# Tuning an antibody against a PadR family regulator

Target, a PadR family transcriptional regulator from a Xanthomonadales bacterium: MGLAVIPGTLEMLALKAISLGPEHGFGVLQRIQACSGDVLQVEQGALYPALHRLEAQGWVEASWGISDNNRRAKYYAITAAGQQRLSSEASQWRGLVEATSRVLDSLAETGSMATGATR

Starting antibody Fv: VH: EVQLVESGAEVKKPGASVKVSCKASGYDFLSYPIHWVRQAPGQRLEWMGWILIKFGVTKYSQKFQDRVTITRDTSASTAYMELSSLRSEDTAIYYCARDEDYDPETPSEDEYVPLYYWGQGTLVTVSS VL: QSALTQPASVSGSPGQSITISCTGTSSNIGGYDGVSWFQQHPGKAPKLMLYDVSKRPSGVSSRFSGSKSGNTASLTISGLQAEDEADYYCSSPLPDARWVFGGGTKLTVL

Predicted complex (target, then binder):
């Protein structure tokens, strides 16, 4: 019963997951899914390019470490610039959710032909 | 050459703590995890944990997780293992160890060699 | 975490081959290819002899070979020499980036 990640939000979700503590790539995937209550389904093929882009922008930095499968794996940690980016992206997302929800929650007035929905 | 040089032998009383150091040289200290392994006299090796030096990420053995703390000082190229609430059965030689990676820029499973370099060991004696 | 099971001791004569077993479970030896073997002479730190079941680090003699079948890994030393007399430990990965060692085997060269 999983939901696909909305296009364009994966970098924000990955950045949030990394902000909770340094973690390797598959661990980041697992953290996104667990934090969503296993509702979001994240594809590895989409996540690793997103991690590469976050690193290229300087929003995360990387170091080689040991994965949960006892192999060499790249760990990511959020940078100060990454924290600022995350705060901005999260604020914009929450604003979009609020605005979209107002449209969806609009009600027609009953018994009055007043000026349409107030929302 | 890669070298791991540990601090000198220690004698401690039960209930105390000990902090063993492992000074690394001959490589980029930030690029490789450090493991800690101990060996009581005449006993088997016991893996205690590792630290990812750059970010300070640690993983501990379930046996030791309540009493061990692994840290590092990146400016001194030194890792530390601290074991608290010492008991007589903690008398052991404590080793630090480092993995090998023949291609640190593009590591692969075939080039990863765990526990390749070892310190000389630090004897910790716990006695009343 | 229980230690991997090794025989307490094995012995052989110069020139012979011997095999040391290392038995675990499907949660360690059986589930991973990262089995290693260490040689330890008295008073010395361990030395890595094999990793990933059968791979030799640079400088380790081809007399040392390794294999794995199911939950049991094996170290074979051919052409035994006096300097092979030592303690030998296996190790395996565990889940969640942890490791476990075997109980060790004392090899005596008679």
């Amino acid at each position: 019963m999983g939901l696909a990640v909305i296009p364009g939000t994966l970098e924000m979700l990955a950045l949030k997951a990394i902000s909770l503590g340094p973690e390797h790539g598959f661990g980041v995937l697992q953290r996104i899914q667990a934090c969503s209550g296993d509702v979001l389904q994240v594809e590895q093929g989409a996540l690793y390019p997103a991690l590469h882009r976050l690193e290229a922008q300087g929003w995360v930095e990387a170091s080689w470490g040991i994965s949960d499968n006892n192999r060499r794996a790249k760990y990511y940690a959020i940078t100060a610039a990454g924290q600022q980016r995350l705060s901005s992206e999260a604020s914009q997302w929450r604003g979009l959710v609020e605005a979209t929800s107002r449209v969806l929650d609009s009600l027609a007035e009953t018994g009055s032909m007043a000026t349409g929905a107030t929302r | 050459e890669v070298q791991l040089v540990e601090s000198g032998a220690e004698v401690k009383k039960p209930g105390a703590s000990v902090k063993v150091s492992c000074k690394a040289s001959g490589y980029d200290f930030l690029s490789y995890p450090i493991h800690w392994v101990r060996q009581a006299p005449g006993q088997r090796l016991e893996w205690m944990g590792w630290i990812l030096i750059k970010f300070g990420v640690t993983k501990y053995s379930q046996k030791f997780q309540d009493r061990v703390t692994i840290t590092r000082d990146t400016s001194a190229s030194t890792a530390y293992m601290e074991l608290s609430s010492l008991r007589s059965e903690d008398t052991a030689i404590y080793y630090c160890a480092r993995d090998e990676d023949y291609d640190p820029e593009t590591p692969s499973e075939d080039e990863y060699v765990p526990l390749y370099y070892w310190g000389q060991g630090t004897l910790v004696t716990v006695s009343s | 975490q229980s230690a991997l099971t090794q025989p307490a001791s094995v012995s052989g004569s110069p020139g012979q081959s011997i095999t040391i077993s290392c038995t675990g479970t499907s949660s360690n030896i059986g589930g991973y290819d990262g089995v290693s073997w260490f040689q330890q002479h008295p008073g010395k730190a361990p030395k890595l002899m094999l990793y990933d079941v059968s791979k030799r680090p640079s400088g380790v003699s081809s007399r040392f070979s390794g294999s794995k079948s199911g939950n049991t890994a094996s170290l074979t030393i051919s052409g035994l020499q006096a300097e092979d007399e030592a303690d030998y430990y296996c190790s395996s990965p565990l889940p969640d980036a942890r490791w476990v060692f075997g109980g060790g085997t004392k090899l005596t060269v008679l």

The site centres on the target's Glu61 to Ala77, two strands joined by a loop at Asp68 and Asn69, with Pro22 nearby. At the start, the antibody's CDR-H2 lies across the strands, CDR-H3 meets Arg72, and CDR-L3 sits against Asp68 and Asn70.

Antibody residues carry H: or L: for the heavy or light chain and are numbered sequentially along each chain. Target residues have no prefix. Every structure and every change in binding described here is computed rather than measured.

## Round 1

Q: What does H:L52I + L:P93N + L:W99F do to the starting design?

A: The predicted effect is negative, so the start remains the working design. H:Ile52 keeps the leucine's contacts with Gly65 and Tyr75, and L:Asn93 still meets Asn70. However, L:Trp99 touches both Ile66 and Asn70, while the smaller phenylalanine reaches only Ile66. H:Pro33 also loses Ile66, although L:Ala97 gains it. Thinner packing may be responsible, but no single swap can be blamed.

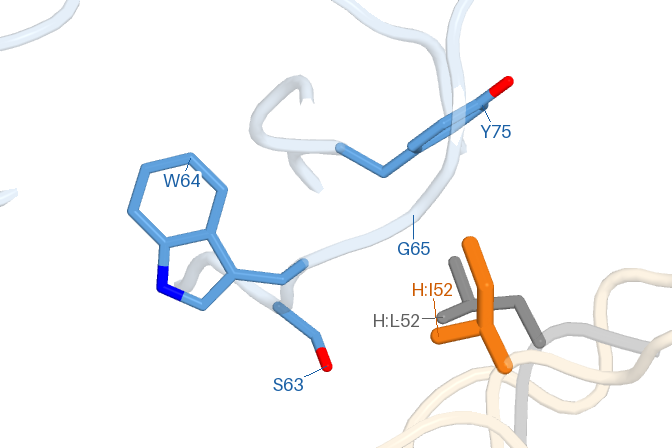
H:L52I near Gly65 and Tyr75, with the old side chain gray, the new one orange and target residues blue. Only one of the repeated predictions is pictured each time, with dashes for its possible hydrogen bonds; the description keeps to bonds found in a majority of the models.

## Round 2

Q: How does CDR-H2 respond to H:W50M + H:L52W + H:K54I?

A: With a large predicted loss, and the swaps are dropped. In the working design, H:Trp50 rests on Ile66, H:Leu52 covers Gly65 and Tyr75, and H:Lys54 hydrogen-bonds to the Ala62 backbone. The variant cannot be placed reliably on the target, so its contacts are unknown. Reshaping three neighbouring side chains at once may spoil the fit to the strands.

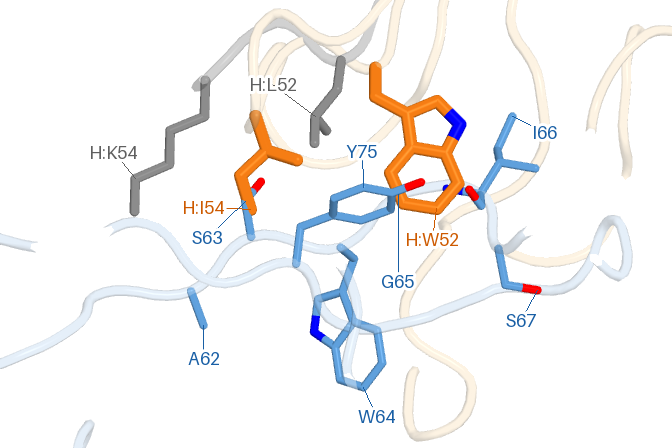
H:L52W + H:K54I laid onto the earlier design's pose, beside Ala62, Gly65 and Tyr75.

## Round 3

Q: What happens with H:L30G in CDR-H1?

A: It is predicted to be tolerated, with no real change, and is not kept. Leucine and glycine alike only graze Ser63, suggesting that this side chain contributes little. Elsewhere, L:Leu94 loses a backbone hydrogen bond to Asn70, and the like charges of L:Asp96 and Asp68 are no longer close.

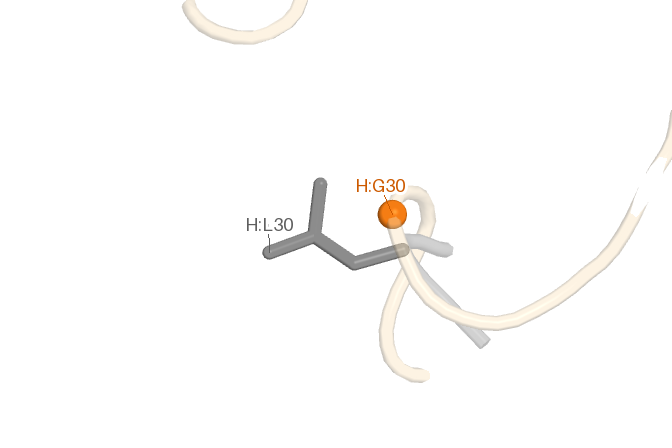
H:L30G, with no target residue near enough to draw.

## Round 4

Q: How does L:A97Y in CDR-L3 fare?

A: It is predicted to be severely damaging, so the alanine stays. L:Ala97 lightly brushes Ile66, Ser67, Asp68 and Asn70. The tyrosine variant has no dependable binding geometry, but a reasonable inference is that a large ring lacks room so near the target's loop.

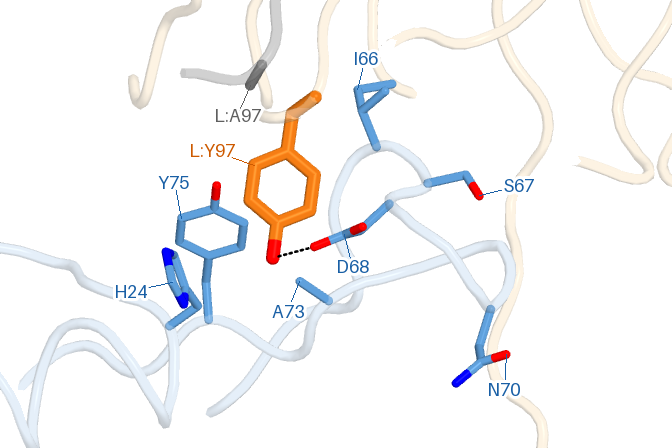
L:A97Y among target residues including Ile66, Ser67, Asp68 and Asn70.

## Round 5

Q: What comes of H:K54Y in CDR-H2?

A: The predicted effect is neutral, and the working design is unchanged. Tyrosine keeps the lysine's packing against Ser63 but not its hydrogen bond to Ala62. Farther off, H:Tyr102 gains Trp64 and L:Ala97 bonds to the Asp68 backbone, while H:Tyr112 leaves Arg72 and L:Asp52 loses its salt bridge to Arg71. These changes may roughly cancel.

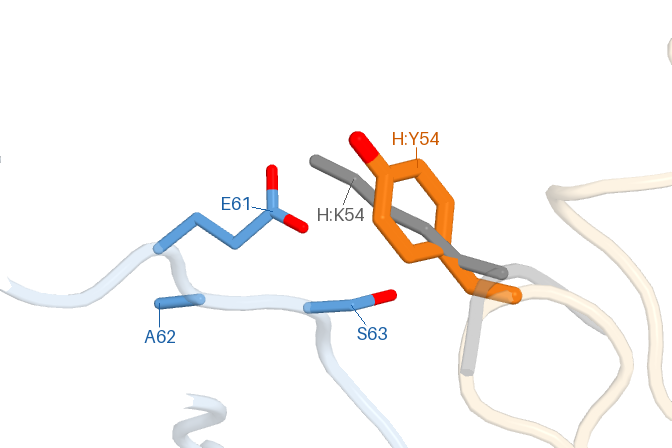
H:K54Y beside Glu61, Ala62 and Ser63.

## Round 6

Q: What is the effect of H:F55M + H:Y112I + L:D52S?

A: The variant badly underperforms in silico and is set aside. Beforehand, H:Phe55 in CDR-H2 spans Pro22 and both strands, H:Tyr112 in CDR-H3 leans on Arg72, and L:Asp52 in CDR-L2 pairs with Arg71. Afterwards, no trustworthy arrangement emerges. Two aromatic rings and a charge disappear together, so their separate costs are unknown.

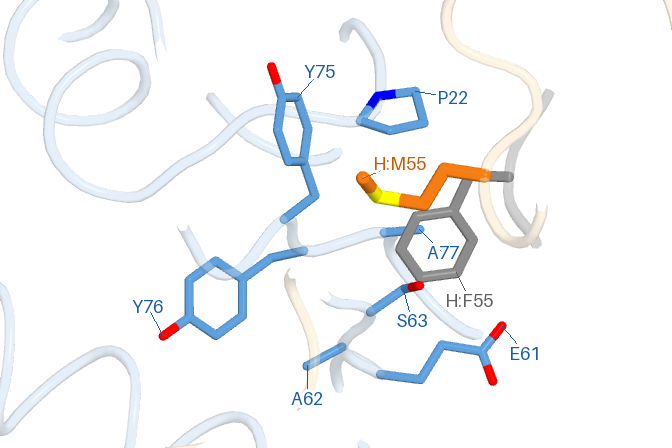
H:F55M superimposed on the earlier design's pose, near Pro22, Glu61 to Ser63 and Tyr75 to Ala77.

## Round 7

Q: Where does H:P107A in CDR-H3 lead?

A: To a predicted gain, and this variant becomes the working design. The proline has no lasting contact with the target, whereas H:Ala107 settles against Trp64. H:Tyr102 also reaches Trp64, and H:Val57 picks up Tyr75. Proline restricts the backbone, so replacing it may let the loop fit around the tryptophan's broad ring.

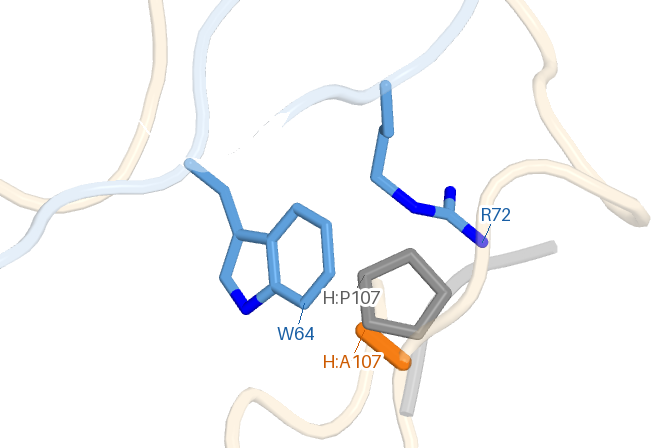
H:P107A with Trp64 and Arg72.

## Round 8

Q: How does H:F55L in CDR-H2 compare with the working design?

A: It underperforms in silico, and phenylalanine is retained. Leucine still touches Glu61 to Ser63 and Tyr75 to Ala77, but it misses Pro22. Elsewhere, L:Trp99 loses Ile66 and H:Tyr102 gains a backbone hydrogen bond to Arg72. Being hydrophobic seems insufficient here: the patch appears to suit the reach and flat face of a ring.

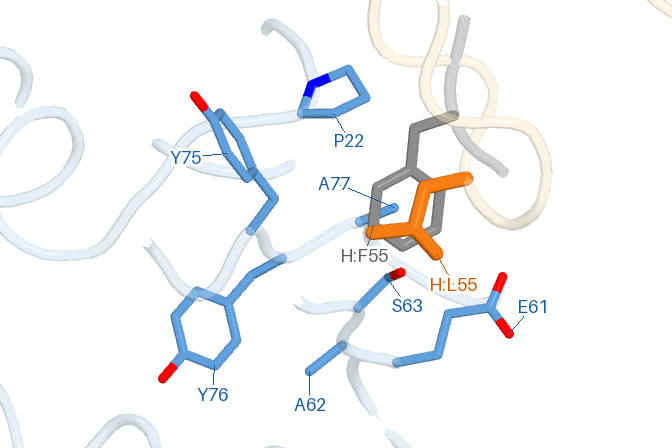
H:F55L with Pro22, Glu61 to Ser63 and Tyr75 to Ala77.

## Round 9

Q: What follows from L:P93G in CDR-L3?

A: A large predicted loss, so the swap is discarded. L:Pro93 sits against Asn70, and the glycine variant's position on the target is too uncertain to read. Glycine removes both a packing surface and a backbone restraint. Proline may therefore help shape this loop, which would also fit the loss in round 1, where asparagine replaces it alongside other swaps.

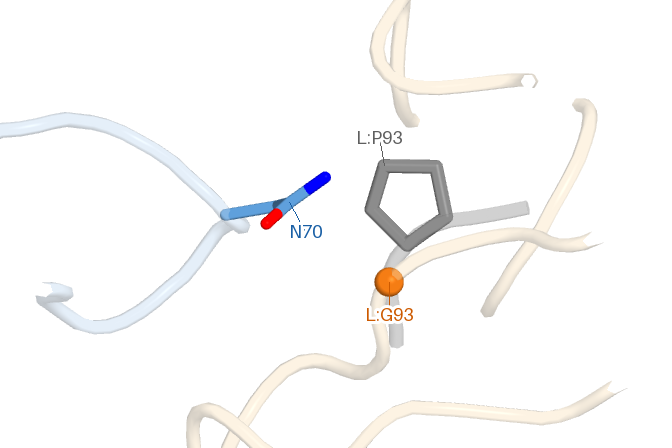
L:P93G next to Asn70.

## Round 10

Q: What does H:Y102F + L:D96G + L:A97G do in the two CDR3 loops?

A: The combination is predicted to be advantageous, and all three swaps are carried forward. H:Phe102 lies against Trp64 and Arg72, as the tyrosine does. L:Gly96 keeps the backbone hydrogen bond to Asp68 while removing a negative charge beside it. L:Gly97 turns alanine's glancing contacts into backbone hydrogen bonds with Asp68 and Asn70.

In addition, H:Glu109 meets Arg72 and H:Tyr112 meets Ile66, while H:Leu52 slips off Gly65. Less repulsion and a closer backbone approach are plausible reasons for the gain, though none of these swaps is tested alone.

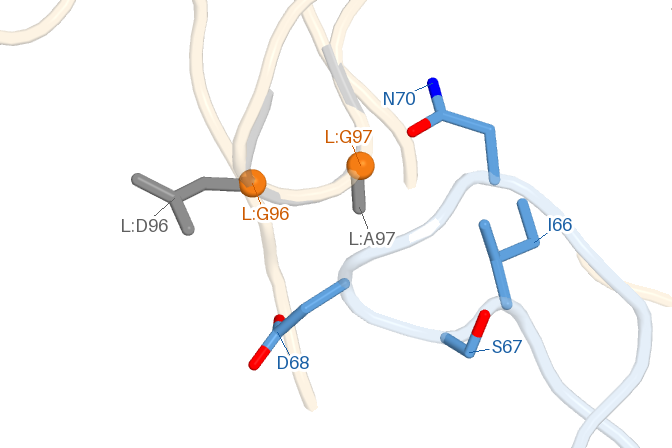
L:D96G + L:A97G alongside Ile66, Ser67, Asp68 and Asn70.

## Round 11

Q: How does H:P114T in CDR-H3 turn out?

A: It outperforms the working design in silico and takes its place. Neither proline nor threonine holds a contact with the target, so the effect appears indirect. H:Asp99 and H:Glu100 both form salt bridges with Arg72, and H:Leu52 regains Gly65. Some contacts go, including the packing just gained by H:Glu109 and H:Tyr112. A less constrained loop may present its acidic side chains to the arginine more easily.

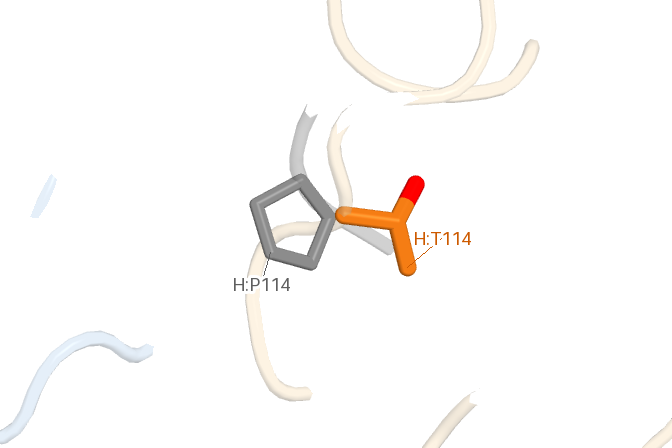
H:P114T, with no target residue close enough to show.

## Round 12

Q: What is the result of H:L52K in CDR-H2?

A: The predicted effect is strongly negative, and leucine stays. H:Leu52 covers Gly65 and Tyr75, while the lysine variant yields no convincing placement. That surface offers no countercharge, so burying a lysine there is probably costly.

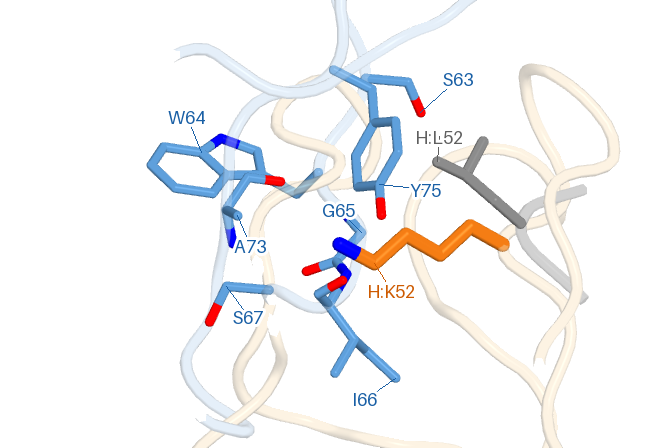
H:L52K overlaid on the earlier design's pose, near Gly65, Ile66 and Tyr75.

## Round 13

Q: What happens with H:D28T in CDR-H1?

A: Predicted binding is essentially unchanged, and the swap is not adopted. Neither aspartate nor threonine engages the target consistently, which probably explains why removing the charge matters so little.

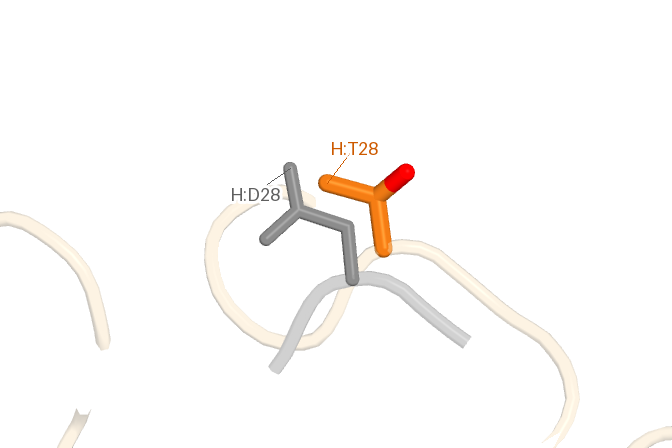
H:D28T, with no target residue within drawing distance.

## Round 14

Q: How does H:S31A + H:E100R + L:L94A fare?

A: It is predicted to be tolerated but no better, so the working design stands. H:Ser31 and L:Leu94 only skim the target, as do the alanines replacing them. In CDR-H3, H:Arg100 trades a salt bridge with Arg72 for a like charge beside it, which would normally be unfavorable. A new salt bridge between H:Lys59 and Asp68 may compensate, but the contacts do not fully explain the result.

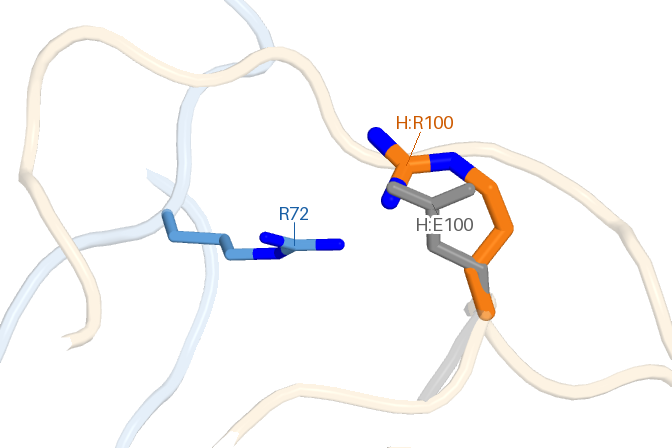
H:E100R beside Arg72.

## The resulting design

The best design carries H:Y102F + H:P107A + H:P114T + L:D96G + L:A97G. It shows a large predicted gain over the start, and its interface is modelled with confidence.

Final sequence: VH: EVQLVESGAEVKKPGASVKVSCKASGYDFLSYPIHWVRQAPGQRLEWMGWILIKFGVTKYSQKFQDRVTITRDTSASTAYMELSSLRSEDTAIYYCARDEDFDPETASEDEYVTLYYWGQGTLVTVSS VL: QSALTQPASVSGSPGQSITISCTGTSSNIGGYDGVSWFQQHPGKAPKLMLYDVSKRPSGVSSRFSGSKSGNTASLTISGLQAEDEADYYCSSPLPGGRWVFGGGTKLTVL

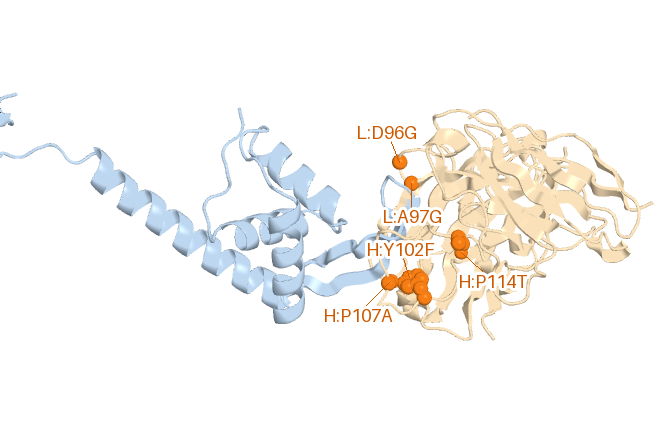
The whole final complex, with the target pale blue, the binder pale orange and side chains that differ from the start as orange spheres.

## What this target wants

Over the strands and Pro22, the predictions favor a well-fitted hydrophobic surface: an aromatic ring at H:Phe55, uncharged H:Leu52 over Gly65 and Tyr75, and H:Val57 alongside. H:Trp50 and L:Trp99 cover Ile66, although their individual importance is untested.

Around Asp68 and Asn70, they favor a CDR-L3 that keeps L:Pro93 and makes hydrogen bonds through its backbone, with small, uncharged residues such as L:Gly96 and L:Gly97.

At Trp64 and Arg72, they favor a CDR-H3 with H:Ala107 and H:Thr114 in place of prolines. This loop offers nonpolar packing to the tryptophan and the acidic H:Asp99, H:Glu100 and H:Glu111 to the arginine, though H:Glu100 appears replaceable in at least one combination.

The predictions argue against a positive charge at H:Leu52, a smaller aliphatic side chain at H:Phe55, glycine at L:Pro93 and a bulky ring at L:Gly97. The swaps tried at the peripheral H:Asp28 and H:Leu30 make little predicted difference.